# Editing a minibinder against a CheX-like domain

The starting design was a 70-residue minibinder that laid two helices against a bacterial chemotaxis phosphatase CheX-like domain-containing protein. All structures and binding outcomes here were computed, and none was measured.

Target sequence: MSKKLETELYKAATLTFEELGFLLPTPEINEQQLNAQAEAAVSVDFEGPFSGKLLLRVYGGLLPIIAANMLGQEDAPSETLQRDALGEIVNVICGNMLPGIAGSKDVFHVSSPRAAESTDLPPVAEVQVGLGLGRADLLLFVSKYPALAEE

Starting binder: DMLDGFSVEYKREQIARGQELYARLYPKVKAAQDAGDNSEKYRKLLNSFQRAVRFLRENGVEVTYNLKLQ

The two are predicted to dock like this:
């Protein structure tokens, strides 16, 4: 059940980090990446044939690197631009993920990115992407789930 | 830099992923350049392409392409 969701989420995440951030996923998560310090989190909500939230947490000093790469800069941009870059990343991951889960014919509305807060709800899928000396955690929450188990 | 927390086998895998990314981005960059695309989306795609080229060259992979860049 969640294995398909995790596969699609991991694919969407790695595609996005590679193409927008030039961060090449590591084949495994090493101890340094597991122990990396939490840096920032962002989420988007989506609504369509089913509804939910995608949450992205980054660890290990990735945000300045992602933002610099996306802007074509050598130096880290401002904290505001770094936050904007993280928001764009989670938005694009969501857009790449949903067609893989629901099919290309389904239409979703995706919210603006916002700072993520802790939640008590368990995710339906959770993946980790090793990136440089840090990692990105992606958590998928579904509030309405009419047909995912049948696929 | 081989000491970025990676083994030799791991570094080889990273180079292979970089080559795959280069191959995936090249036709997208070429198509955008041929179309005269100056969008922010294209600029981000071009940034990643140029970084992939630099990464491969720094790791001893010869990279040649027939594009007008920069």
């Amino acid at each position: 059940m969640s294995k398909k969701l995790e596969t699609e989420l991991y694919k969407a995440a790695t595609l996005t980090f590679e193409e927008l951030g030039f961060l090449l996923p590591t084949p495994e998560i090493n101890e340094q990446q597991l122990n990396a310090q939490a840096e920032a989190a962002v989420s988007v909500d989506f609504e369509g044939p089913f509804s939910g939230k995608l949450l992205l947490r980054v660890y290990g000093g990735l945000l300045p690197i992602i933002a610099a790469n996306m802007l074509g800069q050598e130096d880290a941009p401002s904290e505001t631009l770094q936050r904007d870059a993280l928001g764009e990343i989670v938005n694009v991951i969501c857009g790449n993920m949903l067609p893989g889960i629901a099919g290309s014919k389904d239409v979703f509305h995706v919210s603006s990115p916002r700072a993520a807060e802790s939640t008590d709800l368990p995710p339906v899928a959770e993946v980790q992407v090793g990136l440089g000396l840090g990692r990105a955690d992606l958590l998928l929450f579904v509030s309405k789930y009419p047909a995912l188990a049948e696929e | 830099d081989m000491l970025d927390g990676f083994s030799v086998e791991y570094k080889r895998e990273q180079i292979a992923r970089g080559q795959e990314l280069y191959a995936r981005l090249y036709p997208k960059v070429k198509a955008a350049q041929d179309a005269g695309d100056n969008s922010e989306k294209y600029r981000k795609l071009l940034n990643s392409f140029q970084r992939a080229v630099r990464f491969l060259r720094e790791n001893g992979v010869e990279v040649t392409y027939n594009l007008k860049l920069q």

The binder's first helix ran along target E18 and E19 and the loop that follows them. Its second helix reached target N69, M70, E74 and E88, and both helices met target F22. Below, residues belong to the binder unless marked as the target's. Each design was made from, and compared with, the best one so far, called the parent.

## Contacts across both helices

The first design carried K44→R + R51→N. K44 had touched target M70 and formed a salt bridge with target E88, while R51 had rested on target F22 and hydrogen-bonded to target N69 and the backbone of target Q73. Once this variant was adopted, the binder was predicted to bind far more loosely. No reliable pose emerged, and the pair alone could not show which edit was responsible.

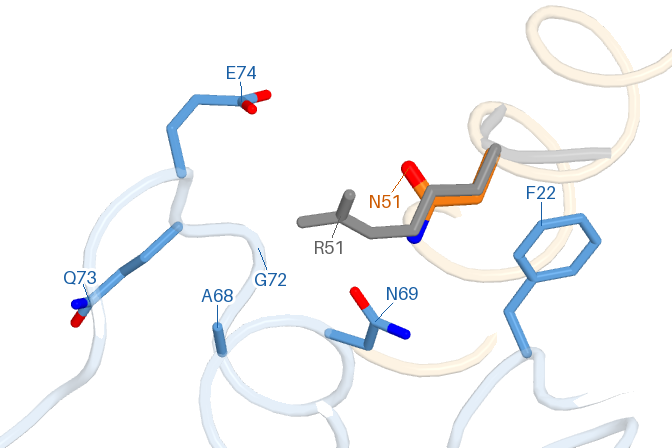
R51→N laid onto the parent's pose, with the old side chain gray, the new one orange and target residues, including F22, N69 and Q73, blue. Dashes in these pictures mark polar contacts in a single prediction; some don't hold up in repeat predictions, and the text doesn't count them.

In L25→F + A52→D, the leucine had contacted target E19 and the alanine target F22. The pair made for a far worse predicted binder, with no dependable placement. A carboxylate against an aromatic ring may have been costly, as may the extra bulk at position 25.

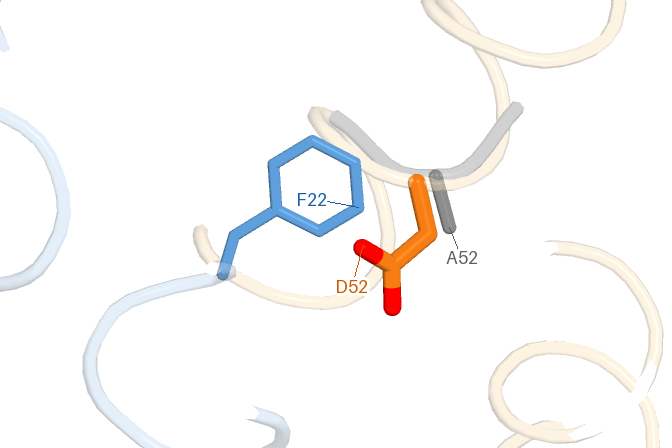
A52→D laid onto the parent's pose beside target F22.

R24→I + R54→L replaced arginines that had formed salt bridges, R24 with target E18 and E19, and R54 with target E74. These edits made the modelled binder bind worse. It sat differently, and neither new residue kept a steady contact, plausibly because hydrocarbon side chains cannot pair with carboxylates.

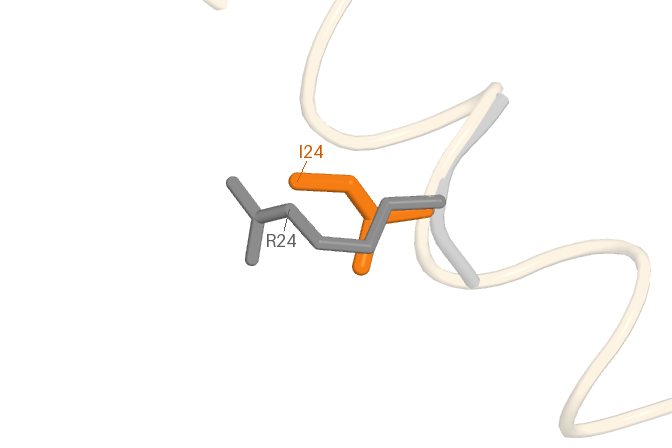
R24→I, with the parent laid onto the new pose.

K44→R next changed only the lysine beside target M70 and E88. It was expected to strengthen the complex, and this design became the parent. R44 kept the lysine's contacts, reached target L20 and hydrogen-bonded to the backbone of target M70, while L45 settled against target E19. Arginine's broad guanidinium group probably served several partners at once. The result also pointed to R51→N as the liability in the first design.

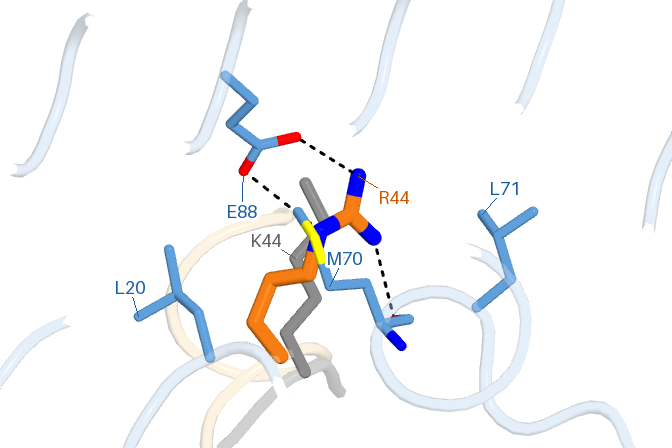
K44→R among target L20, M70, L71 and E88.

R54→N altered the arginine paired with target E74. With it, the binder was computed to bind far more loosely and had no convincing pose. Asparagine, like the earlier leucine, is shorter and uncharged, suggesting that this site needs a long, positive side chain.

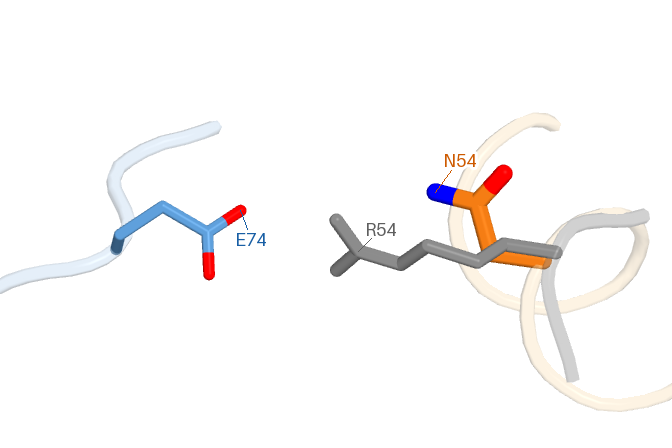
R54→N laid onto the parent's pose near target E74.

## Around target F22

L21→Y + F55→I changed a leucine lying against target E18, E19 and F22 and a phenylalanine lying against target F22 and L24. The prediction was a far worse binder, whose position could not be settled. Tyrosine may have crowded the site, or the branched isoleucine may have covered it less well than a flat ring.

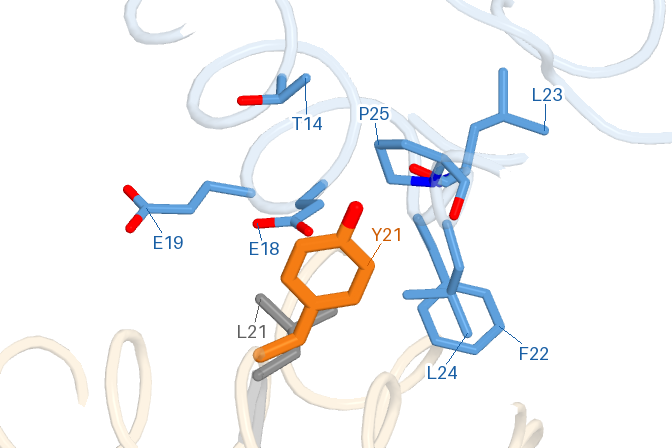
L21→Y laid onto the parent's pose near target E18, E19, F22 and L24.

F6→L + L21→Y combined the same tyrosine with an edit to a loop residue that had only grazed target L133. In the model, this made the binder bind far worse, again without a trustworthy pose. The shared L21→Y was the natural suspect, although it was never tested alone.

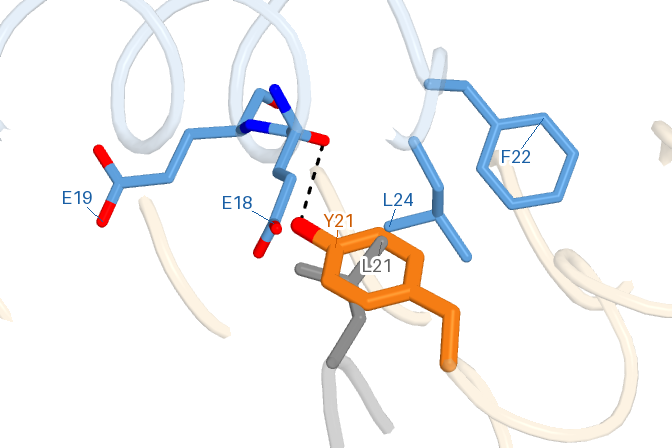
L21→Y beside target E18, E19, F22 and L24.

R51→A + F55→L shrank two neighbours of target F22. R51 had also engaged target N69 and Q73, and F55 target L24. The pair was expected to weaken the complex greatly, and no clear binding mode remained. Alanine cannot supply arginine's side-chain hydrogen bonds, but losing the ring at position 55 may also have mattered.

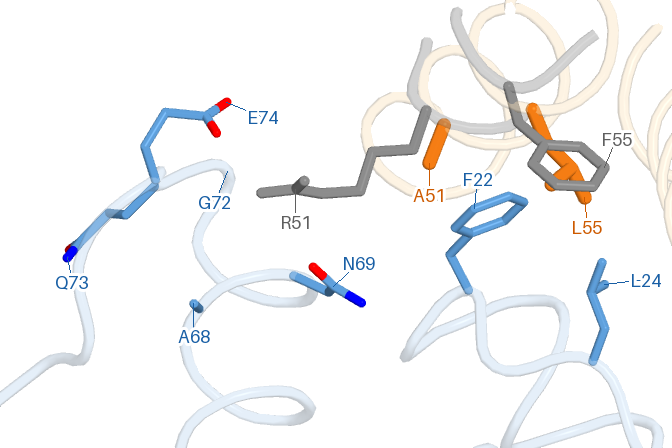
R51→A + F55→L laid onto the parent's pose near target F22, L24, N69 and Q73.

## Along the target backbone and out to E88

N47→G removed a side chain that had hydrogen-bonded to the backbone of target M70 and rested on target G72. The variant was predicted to bind far more loosely, with no secure placement. Besides giving up those contacts, the flexible glycine may have destabilized the second helix.

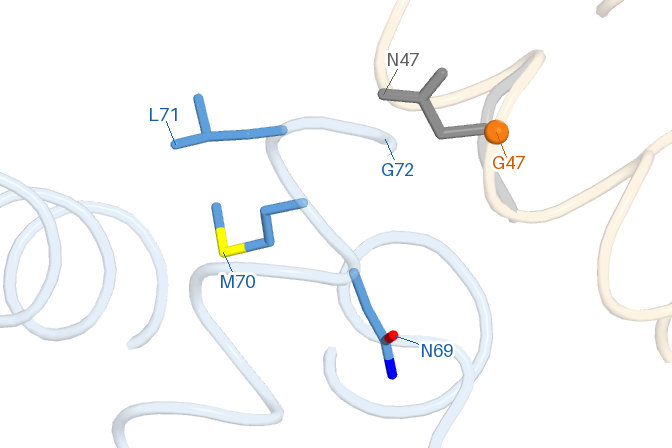
N47→G beside target N69, M70, L71 and G72.

In R24→H + S48→A, the arginine had bridged target E18 and E19 and, in this parent, touched target L15. The serine had lain against target E19 and hydrogen-bonded to its backbone. Together the edits made for a far worse modelled binder of uncertain pose. Histidine is mostly uncharged and alanine has no hydroxyl, so either could have broken a useful polar link.

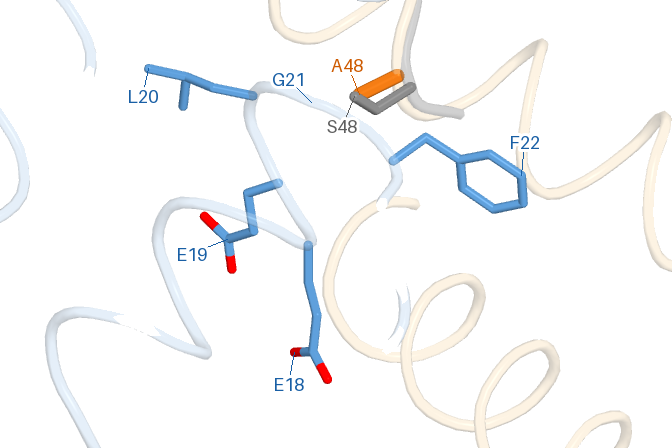
S48→A laid onto the parent's pose near target E19, L20 and G21.

R51→E reversed the charge of the residue contacting target F22, N69 and Q73. It made the binder bind far worse in the prediction. The pose changed, with E51 touching and hydrogen-bonding to target T119 instead. Nearby target E74 may have repelled glutamate from the original site, and a new hydrogen bond elsewhere was no sign of a better complex.

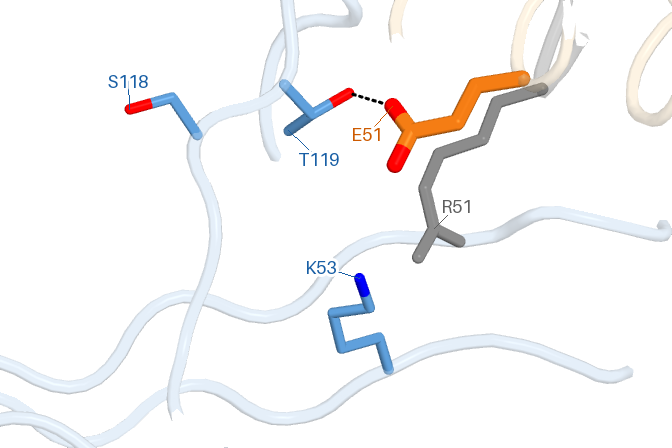
R51→E near target K53, S118 and T119, with the parent laid onto the new pose.

E40→R reversed the charge of a second-helix residue with no lasting target contact. It was expected to strengthen the complex and joined K44→R in the parent. R40 formed a salt bridge with target E88, probably turning a mild repulsion into an attraction.

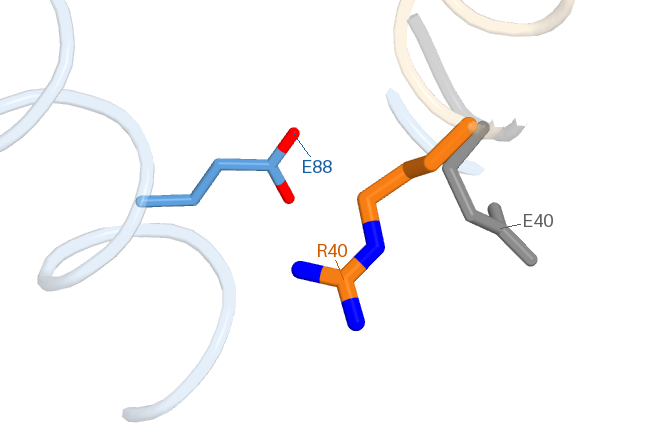
E40→R beside target E88.

N47→S shortened the asparagine that met target G72 and the backbone of target M70. Once it was adopted, the modelled binder bound far more loosely. S47 hydrogen-bonded to the backbone of target N69 and G72, S48 gained a bond to that of target L20, and R24 left target L15. These contacts did not readily explain so large a loss, though serine and glycine both gave up the bond to target M70.

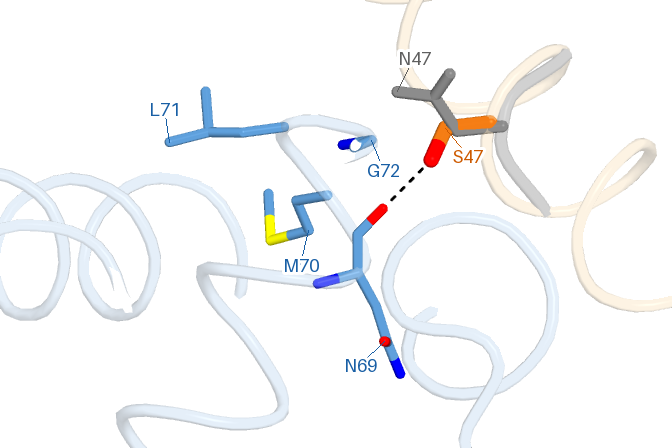
N47→S beside target N69, M70, L71 and G72.

## The periphery and the target's acidic patches

D1→S + Q50→K changed the first residue and a second-helix position, neither in steady contact with the target. The pair made for a better predicted binder and was carried forward. Neither new residue settled on the target, though S48 gained a hydrogen bond to the backbone of target L20. Added positive charge may have suited the acidic site, but the contacts left the cause unclear, and neither edit was isolated.

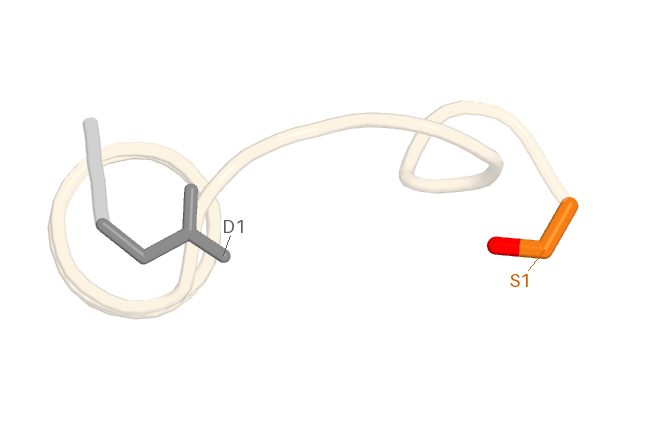
D1→S, with the parent laid onto the new pose.

R24→W put a large ring in place of the arginine contacting target L15, E18 and E19. By computation, it made the binder bind far worse. The pose shifted and W24 found no steady partner, suggesting that bulk could not substitute for charge.

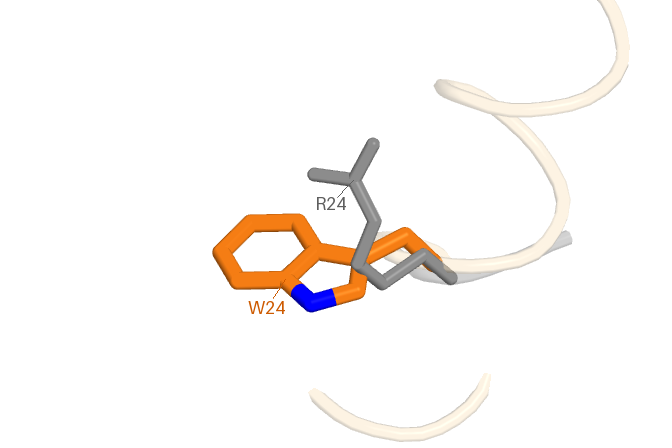
R24→W, with the parent laid onto the new pose.

R24→H then changed that same partner of target E18 and E19, with S48 left intact. It was expected to weaken the complex greatly and gave no reliable pose. Histidine alone was thus enough for a large loss, probably because, like isoleucine and tryptophan, it could not sustain the salt bridges.

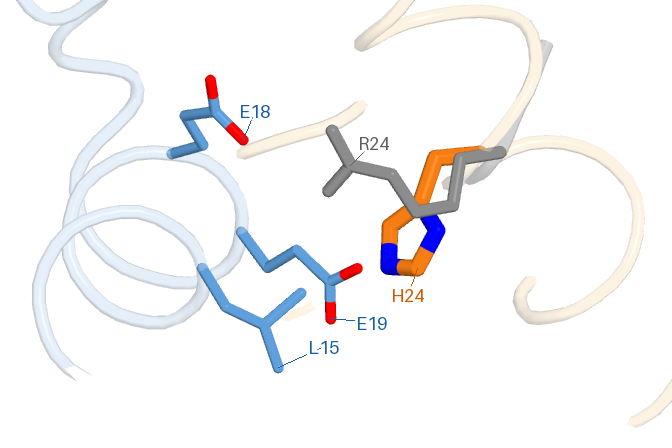
R24→H laid onto the parent's pose near target L15, E18 and E19.

R51→E was also made in this parent, where the arginine still met target F22, N69 and Q73. The variant was predicted to bind far more loosely and could not be placed with confidence. Positive charge added elsewhere apparently did not make up for this local mismatch.

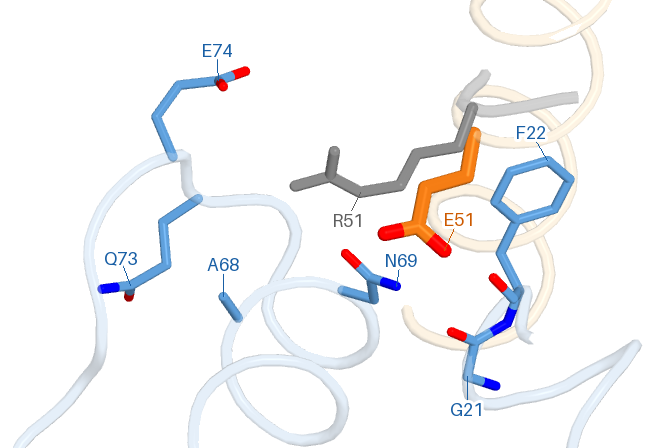
R51→E laid onto the parent's pose near target F22, N69, Q73 and E74.

Y10→E + K41→L replaced a first-helix tyrosine lying on target T26 and P27 and a second-helix lysine with no steady target contact. The pair made for a better predicted binder and was kept. E10 only brushed target N30, as L41 did target L20. Elsewhere, M2 met target F22, and R51 gained a hydrogen bond to the backbone of target A68 and a salt bridge with target E74. R24 lost touch with target L15, R44 lost its bond to the backbone of target M70, and S48 no longer pressed against target E19. The benefit may have come from this resettling, and neither edit could be credited alone.

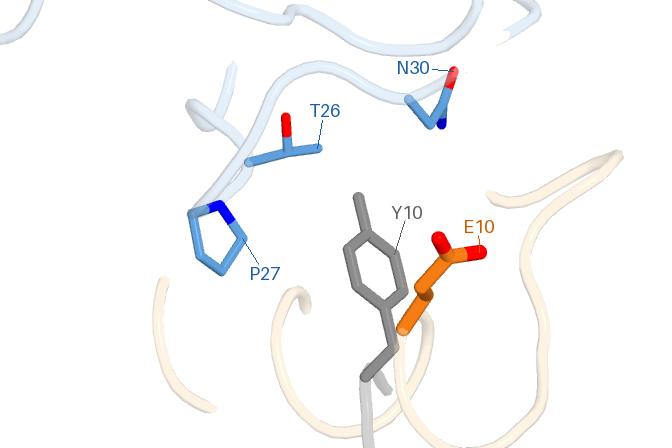
Y10→E near target T26, P27 and N30.

## The whole interface

The best design carried D1→S + Y10→E + E40→R + K41→L + K44→R + Q50→K. It was predicted to bind far better than the start, with a confidently modelled interface.

Final binder: SMLDGFSVEEKREQIARGQELYARLYPKVKAAQDAGDNSRLYRRLLNSFKRAVRFLRENGVEVTYNLKLQ

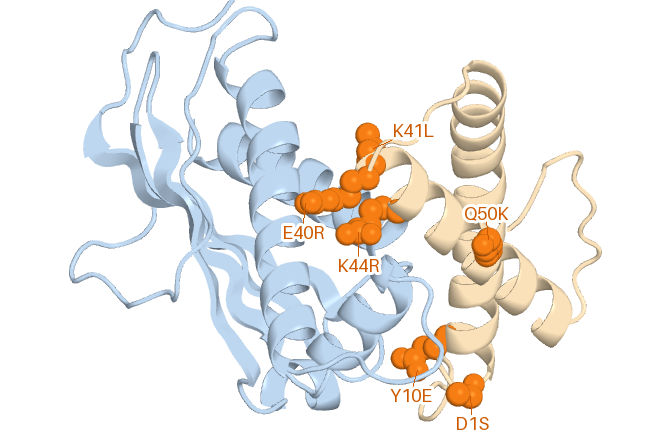
The final complex, with the target pale blue, the binder pale orange and side chains that differ from the start as orange spheres.

The predictions favored long, positive side chains facing the target's glutamates: R17, R24 and K28 at target E18 and E19, R51 and R54 at target E74, and arginine over lysine at position 44 beside target E88. Arginine at position 40 also helped, although its salt bridge was not among the final contacts.

Between these charged sites, the favored design surrounded target F22 with M2, L21, A52, F55 and R51. It also hydrogen-bonded to the target backbone through Q14, R17, N47, S48 and R51, with asparagine strongly preferred to glycine or serine at position 47.

The predictions argued against replacing R24, R51 or R54, or shortening N47. Less certainly, since these edits came only in pairs, they disfavored aromatic rings at positions 21 and 25, an acid at 52 and smaller side chains at 55. They rewarded keeping the central contacts intact while extending reach at position 44 and adjusting the periphery.